Client: The target is a PemK/MazF family type II toxin from Campylobacter helveticus: MMVLSNEICKGDIYLIQFDPTIGDEIAKTRPAVILDNNYSNLELRIVVPITSWQDKFETWDWMLKLNANTLNGLAKDSAINCYQIKSISLERFVKKIGVVNPHTLKMINLIITSILLILFRS

The starting nanobody is: QVQLQESGGGLVQAGGSLRLSCAASGQTSSIYNMGWFRQAPGKEREFVALIDWDDGATYYADSVQGRFTISRDNAETTVYLQMNSLKPEDTAVYYCAADARNAKNTGKLFSYWGQGTQVTVSS

Predicted structure:
Amino acid sequence: MMVLSNEICKGDIYLIQFDPTIGDEIAKTRPAVILDNNYSNLELRIVVPITSWQDKFETWDWMLKLNANTLNGLAKDSAINCYQIKSISLERFVKKIGVVNPHTLKMINLIITSILLILFRS
Amino acid sequence: QVQLQESGGGLVQAGGSLRLSCAASGQTSSIYNMGWFRQAPGKEREFVALIDWDDGATYYADSVQGRFTISRDNAETTVYLQMNSLKPEDTAVYYCAADARNAKNTGKLFSYWGQGTQVTVSS
């Protein structure tokens, strides 16, 4: 079933197919957080993928822990991989499984901003 | 390459049960997701269920949640769909699908698809 563009909202979690991939690109069909509301008017969305939590991620500052709950629809405690942010086709979307709360979405934005900003110091 | 073969479809009365199987062959060590889609005549193909091969997480369409169960056989790279409390609306061709590492791009969801098995639920 094709997911309709007007149903997809910022902060939704969708099951999304990331394959095909090359190298260290995150793969599989997995959950991801939607970061934009149809900004481009193209059939694309900006997303960050979700993976199962591992203890080593505590020291990885681009990973945001996200515990499973009834609102987010996750099967187990997870990490949002903000470094693997990507713009992807709506054709990759499989199913909405939940939403993140506004605090989580704000944290994702802060992490992405931190990754992207390099402050020069003289 | 991976080949997928569905089985277990048929005719069943409403309220009944069926169990579908999907056996994978070929380069099956590369598979990391398997799932089911279905397509009724004149309708778009829709997602039914998915199981992650690594961590066992399962996902279901809202219309089948609580009635269908996806499971796997680790030894044979086979996935099952147990379909209970069947309704006439479940009538469709059911397709098995798989994601795999380094699969050739098809331009569509999931790299590998079976040929489908017909499920018909009579009222």
């Amino acid at each position: 079933m094709m997911v309709l563009s007007n149903e997809i909202c910022k902060g939704d979690i969708y099951l999304i197919q990331f394959d095909p991939t090359i190298g260290d690109e995150i793969a599989k069909t997995r959950p991801a957080v939607i970061l934009d509301n149809n900004y481009s008017n193209l059939e694309l969305r900006i997303v960050v993928p979700i993976t199962s939590w591992q203890d080593k991620f505590e020291t990885w500052d681009w990973m945001l822990k996200l515990n499973a709950n009834t609102l987010n629809g996750l099967a187990k405690d997870s990490a949002i991989n903000c470094y693997q942010i990507k713009s992807i086709s709506l054709e990759r979307f499989v199913k909405k499984i939940g939403v993140v709360n506004p605090h989580t979405l704000k944290m994702i934005n802060l992490i992405i901003t931190s990754i992207l900003l390099i402050l020069f110091r003289s | 390459q991976v080949q997928l073969q569905e089985s277990g479809g048929g005719l069943v009365q409403a309220g009944g049960s069926l169990r579908l199987s999907c056996a994978a062959s070929g380069q099956t060590s590369s598979i990391y997701n398997m799932g089911w889609f279905r397509q009724a005549p004149g309708k778009e193909r829709e997602f039914v269920a998915l199981i992650d091969w690594d961590d066992g997480a399962t996902y279901y369409a809202d219309s089948v949640q609580g009635r269908f169960t996806i499971s796997r056989d680790n030894a044979e790279t086979t996935v099952y769909l147990q379909m209970n409390s069947l309704k006439p609306e479940d009538t469709a061709v059911y397709y098995c699908a798989a994601d795999a590492r380094n699969a050739k791009n098809t331009g569509k969801l999931f790299s590998y698809w079976g040929q489908g098995t017909q499920v018909t639920v009579s009222s």

Where do they meet?

Consultant: Every structure and binding effect here is a computed prediction, not a measurement. Numbering runs sequentially along each chain, with no antibody scheme. The target's strands offer nonpolar Leu15, Pro31, Val94 and Ile97 beside polar Gln17, Thr29 and Lys95, while its loops add Asp19, Pro20, Lys28 and Lys76. The nanobody uses all three CDRs and some framework. Each variant is compared with the reference, the best design so far.

Client: Is the variant with N33H, D99H and K108M a stronger binder?

Consultant: No, it's predicted to be much weaker. In the reference, the binder's Asn33 in CDR1 and Asp99 in CDR3 hydrogen-bond to the backbone of target Thr29, and Asp99 also bonds to target Gln17. Binder Lys108 only grazes Gln17. The variant has no reliable pose. Histidine rings may fit this polar cluster poorly, but no single change can be blamed.

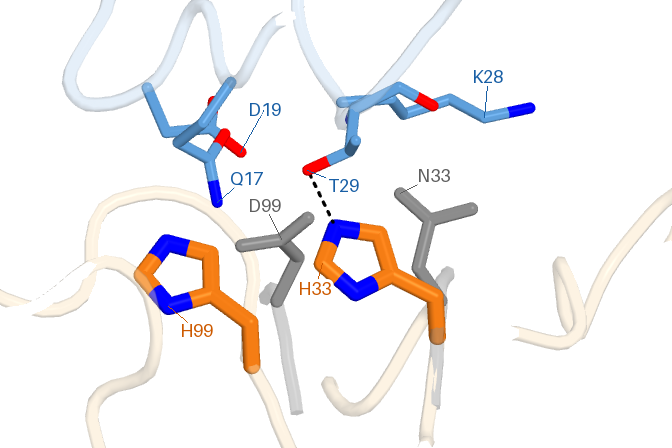
D99H and N33H near target Gln17, Asp19, Lys28 and Thr29, with old side chains gray, new ones orange and target residues blue. These views use one predicted model apiece and draw its polar contacts as dashes; the description keeps to bonds found in a majority of the models.

Client: Is the variant with Y32E, N33Q and D52S worth pursuing for binding?

Consultant: No, it's expected to bind far worse. The binder's Tyr32 hydrogen-bonds to target Asp19 and rests against Ala27 and Lys28, while its Asp52 forms a salt bridge with that lysine. No convincing complex emerges. Plausible causes include an acid facing Asp19, the missing salt bridge and a longer amide at binder position 33.

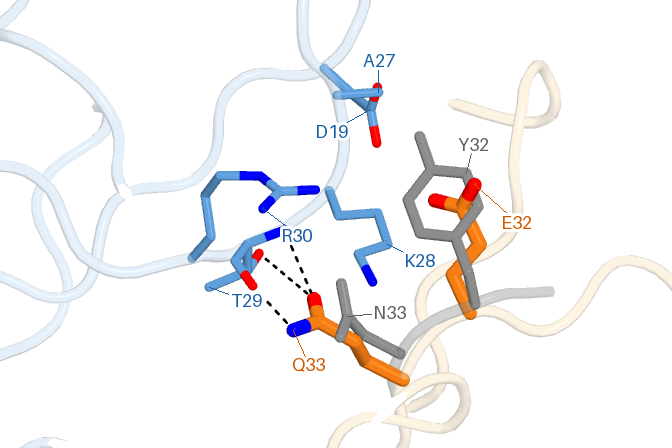
Y32E and N33Q beside target Asp19, Ala27, Lys28 and Thr29.

Client: Is T106S predicted to strengthen or weaken binding?

Consultant: Neither; predicted binding stays about the same. This CDR3 position makes no lasting target contact as threonine or serine, so the lost methyl group probably matters little.

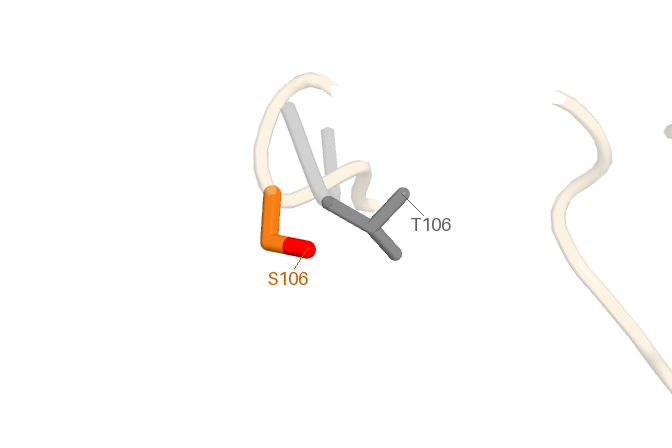
T106S, with no target residue close enough to draw.

Client: Is the Y59D variant a stronger binder?

Consultant: No, it's modelled as far weaker. The binder's Tyr59, in CDR2, lies on target Leu15, Pro31 and Ile97. With aspartate, the nanobody can't be placed with confidence. A short, charged side chain probably leaves that nonpolar patch uncovered and is costly to bury there.

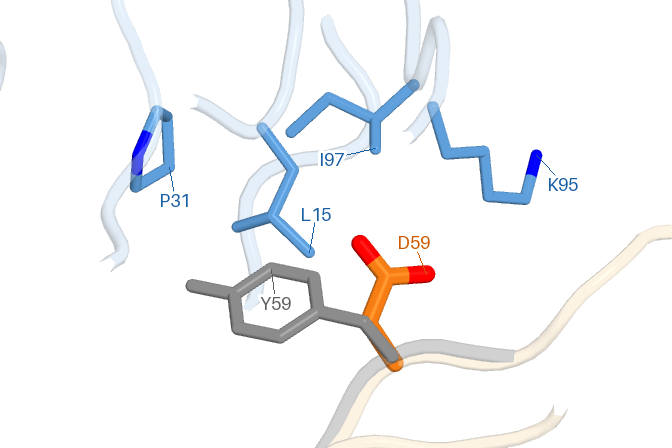
Y59D laid onto the earlier design's pose, near target Leu15, Pro31, Lys95 and Ile97.

Client: Is F110Y worth pursuing for binding?

Consultant: No, predicted binding is much worse. The binder's Phe110, in CDR3, sits against target Thr29, and its backbone hydrogen-bonds to target Gln17. Tyrosine adds only a hydroxyl, yet the pose becomes uncertain. The ring's surroundings may not accommodate a polar tip.

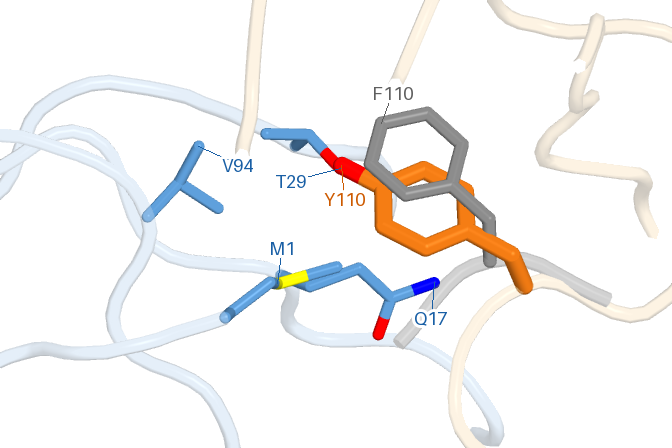
F110Y with target Met1, Gln17, Thr29 and Val94.

Client: Are L50T, A103E and F110T together predicted to strengthen or weaken binding?

Consultant: They're predicted to weaken it greatly. The binder's Leu50 covers target Leu15 and Thr29, and its Ala103 brushes target Pro20. No dependable pose remains. The threonines shrink hydrophobic side chains, and the glutamate brings negative charge toward the target's Asp19 loop; any of these could contribute.

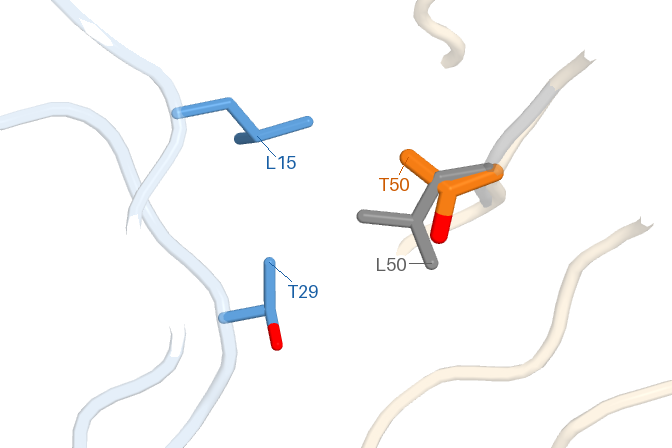
L50T laid onto the earlier design's pose, beside target Leu15 and Thr29.

Client: Is the Y32W variant a stronger binder?

Consultant: No, it's computed to be much weaker, with no trustworthy pose. Tryptophan stays aromatic, but it is bulkier and lacks the hydroxyl that tyrosine can offer target Asp19. That suggests this loop needs tyrosine's particular shape and hydrogen bonding.

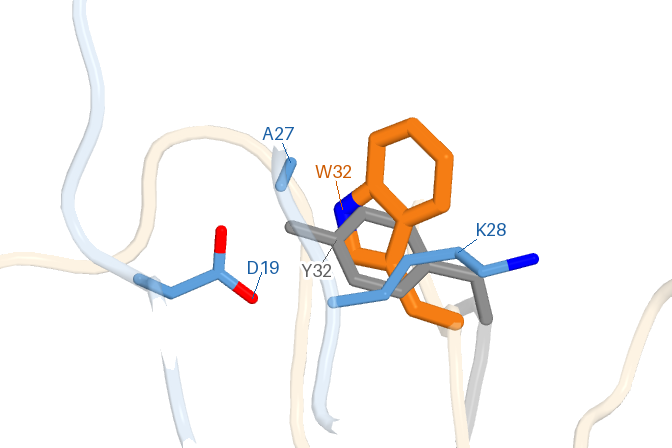
Y32W near target Asp19, Ala27 and Lys28.

Client: Is D54Y worth pursuing for binding?

Consultant: No, it's expected to bind far worse. The binder's Asp54 joins its CDR2 neighbor Asp52 in pairing with target Lys28. A neutral ring can't make that salt bridge, which may be why the variant finds no clear placement.

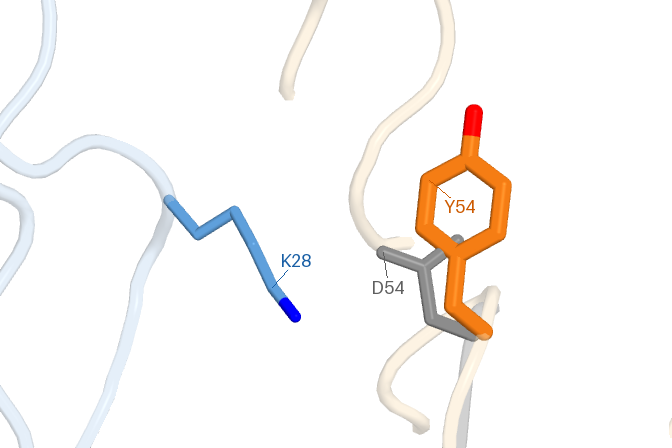
D54Y beside target Lys28.

Client: Is D52E predicted to strengthen or weaken binding?

Consultant: It's predicted to weaken it sharply. Glutamate keeps the charge that pairs binder Asp52 with target Lys28, but the complex no longer models convincingly. The extra methylene probably misplaces the carboxylate or crowds its neighbors.

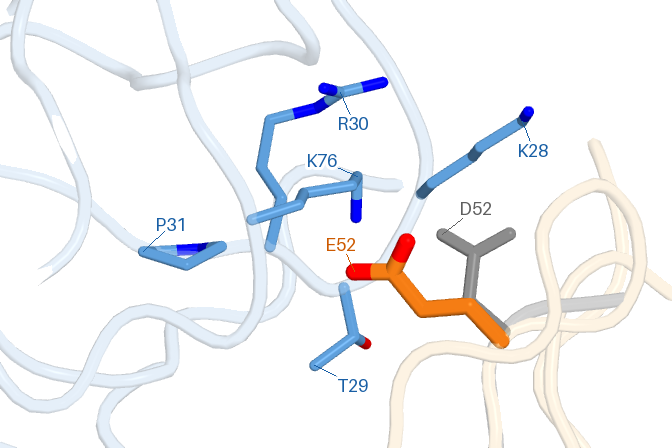
D52E among target Lys28, Thr29, Pro31 and Lys76.

Client: Is the A103F variant a stronger binder?

Consultant: No, it's predicted to bind about as well. Alanine hardly reaches target Pro20, whereas phenylalanine lies against both Pro20 and Asp19. Meanwhile, binder Asp55 stops resting on target Lys76. The gain and loss may cancel, or contact at this edge may be worth little.

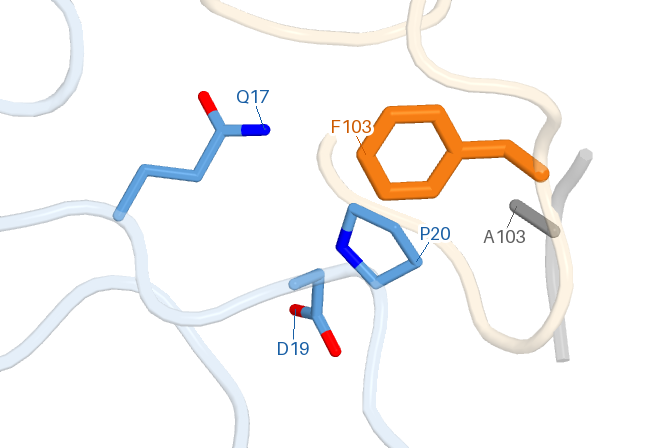
A103F near target Gln17, Asp19 and Pro20.

Client: Is the variant with Y59W, G107R and L109N worth pursuing for binding?

Consultant: No, it's modelled to bind worse. Besides Tyr59 on its nonpolar patch, the binder has Leu109 against target Gln17, Arg92 and Val94, and Gly107 just reaching target Glu91. Arginine might pair with that glutamate, but the pose is too uncertain to tell. The larger ring, lost glycine flexibility and polar replacement for leucine are all possible causes.

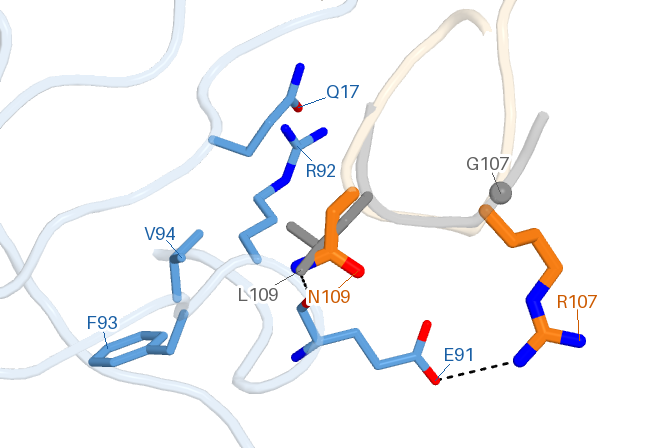
L109N and G107R near target Gln17, Glu91, Arg92 and Val94.

Client: Are D54M, D99E and F110Y together predicted to strengthen or weaken binding?

Consultant: They're predicted to weaken it. Binder Met54 only skims target Lys28, without the salt bridge, and binder Tyr110 scarcely meets target Gln17. Binder Glu99 gives up aspartate's bond to Gln17, keeps those to target Thr29 and reaches Lys28. The backbone of binder Tyr60 gains a hydrogen bond to target Lys95, but the losses seem to outweigh the gains.

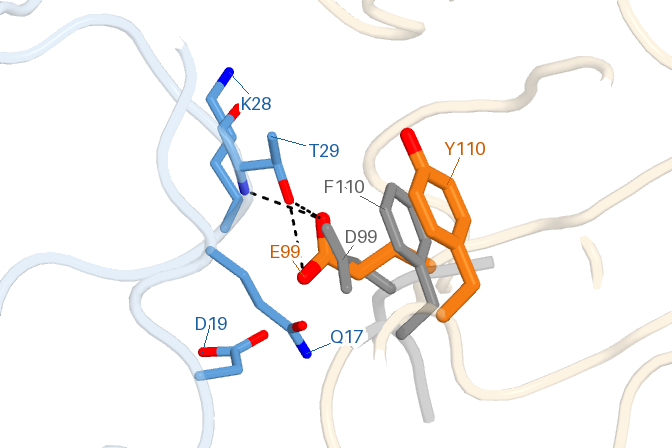
D99E and F110Y with target Gln17, Asp19, Lys28 and Thr29.

Client: Is D99E alone a stronger binder?

Consultant: Yes, it's predicted to be stronger, and it becomes the reference. The longer side chain lies along target Lys28 and Thr29 and still hydrogen-bonds to Thr29's side chain and backbone. That closer fit seems to outweigh the lost bonds from binder residues 99 and 110 to target Gln17, and binder Leu109's lost contact with target Arg92. Like-charged target Asp19 remains nearby. The previous variant's setback therefore probably comes from D54M, F110Y or both.

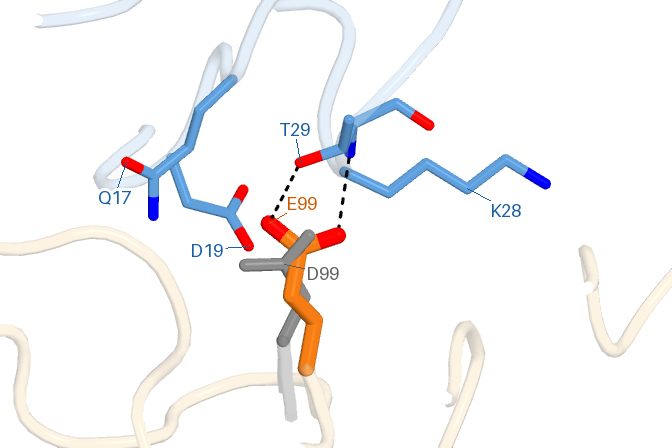
D99E beside target Gln17, Asp19, Lys28 and Thr29.

Client: Is T106S worth pursuing for binding on this new reference?

Consultant: Not for binding; the prediction is essentially unchanged, so it isn't kept. Neither side chain holds a target contact. Framework Phe37 now touches target Met1, to no evident benefit.

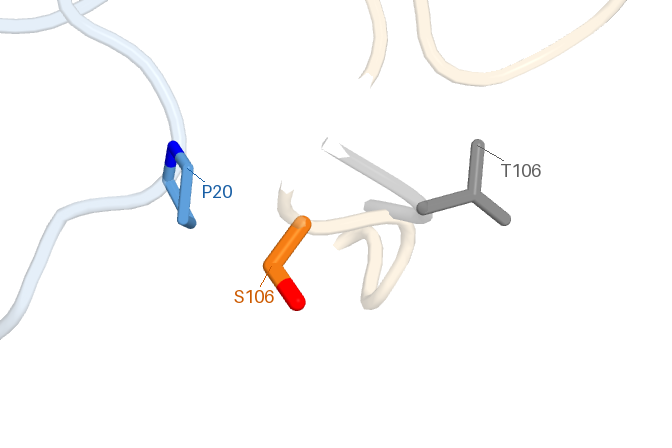
T106S near target Pro20.

Client: Is E99Q predicted to strengthen or weaken binding?

Consultant: It's predicted to weaken it greatly, leaving no credible pose. Glutamine has the same reach and removes the like charge near target Asp19, so it might look attractive. The result suggests the carboxylate matters more, perhaps as a hydrogen-bond acceptor for target Thr29 and a negative charge near Lys28.

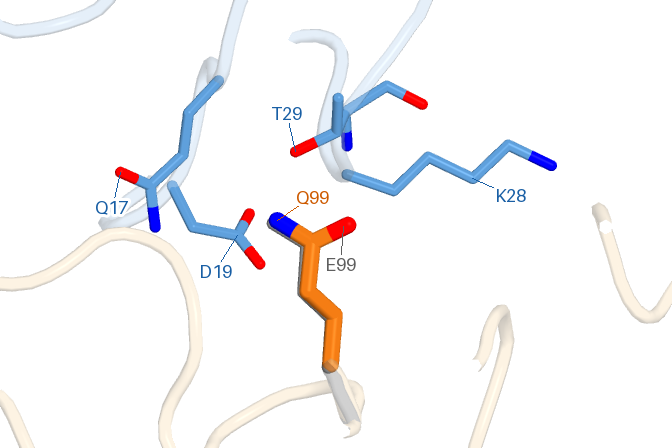
E99Q laid onto the earlier design's pose, with target Gln17, Asp19, Lys28 and Thr29.

Client: Is the Y59N variant a stronger binder?

Consultant: No, it's expected to be far weaker. Asparagine still touches target Leu15 but loses Pro31 and Ile97, and binder Leu109's renewed contact with target Arg92 doesn't compensate. Since this neutral residue fares badly too, aspartate's problem here probably goes beyond charge: the patch seems to need tyrosine's broad face.

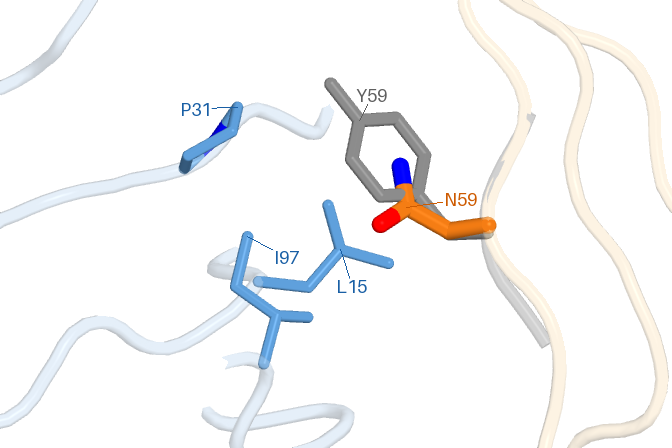
Y59N beside target Leu15, Pro31 and Ile97.

Client: Is the variant with W53L, T106S and K108S worth pursuing for binding?

Consultant: Yes, it's predicted to bind better, and all three changes enter the reference. Binder positions 53 and 106 have no persistent target contact before or after. The backbone hydrogen bond to target Gln17 shifts from binder residue 108 to Leu109, with Ser108 only brushing Gln17. Smaller side chains may let the loops settle differently, but the contacts don't really explain the gain. T106S alone makes little difference, and the other two aren't tested separately.

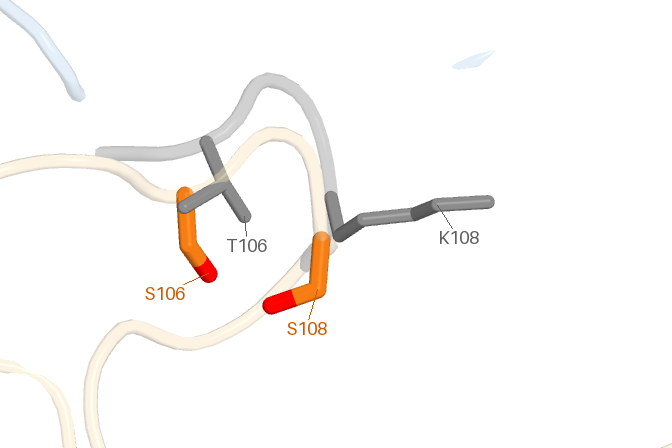
K108S and T106S, with no target residue close enough to draw.

Client: Is F110L predicted to strengthen or weaken binding?

Consultant: It's predicted to weaken it. Binder Phe110 now only grazes target Gln17 and Thr29, and leucine does the same, so the contacts offer no explanation. The ring may support the shape of CDR3, which would also fit the poor showing of the tyrosine and threonine variants.

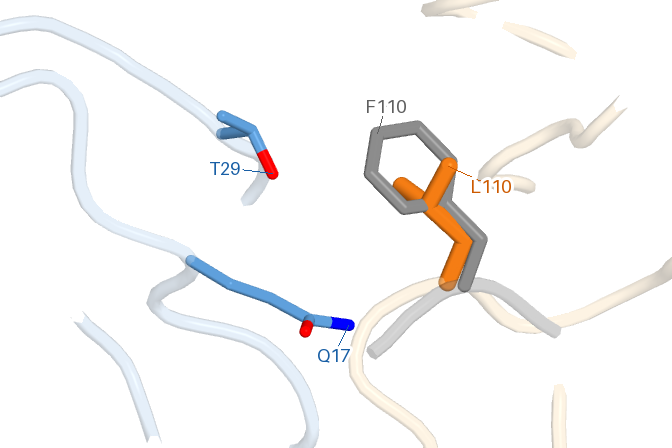
F110L near target Gln17 and Thr29.

Client: Which design is best overall?

Consultant: The one carrying W53L, D99E, T106S and K108S. It's predicted to bind far better than the start, with a moderately confident interface. Its sequence is: QVQLQESGGGLVQAGGSLRLSCAASGQTSSIYNMGWFRQAPGKEREFVALIDLDDGATYYADSVQGRFTISRDNAETTVYLQMNSLKPEDTAVYYCAAEARNAKNSGSLFSYWGQGTQVTVSS

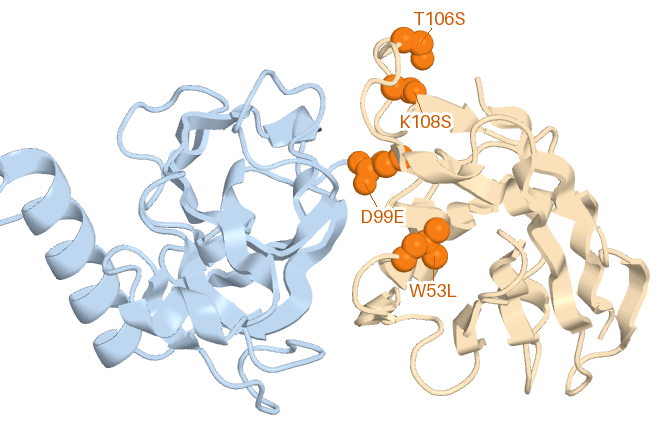
The whole final complex, with the target pale blue, the binder pale orange and side chains that differ from the start as orange spheres.

Client: What does this target want from a binder?

Consultant: The predictions favor well-placed acids around target Lys28 and Thr29: aspartates at binder positions 52 and 54 for the salt bridges, and the longer glutamate at 99. In CDR1, they favor Tyr32 bonding to target Asp19, with Asn33 alongside at Thr29's backbone.

They also favor nonpolar cover for target Leu15, Pro31, Val94 and Ile97, led by binder Tyr59 and shared with Leu50 and framework Phe47. Binder Leu109 meets target Gln17, and position 110 does best as phenylalanine. The final model also bonds binder Asp55 to target Ser52 and Lys76, and pairs binder Asp62 with target Lys95, though neither binder position is varied.

On the binder, the predictions argue against removing the charge at 54 or 99, lengthening Asp52, enlarging Tyr32 or putting a small polar residue at 59. Positions 103 and 106 look more forgiving, and smaller residues at 53 and 108 are favored as part of a combined change.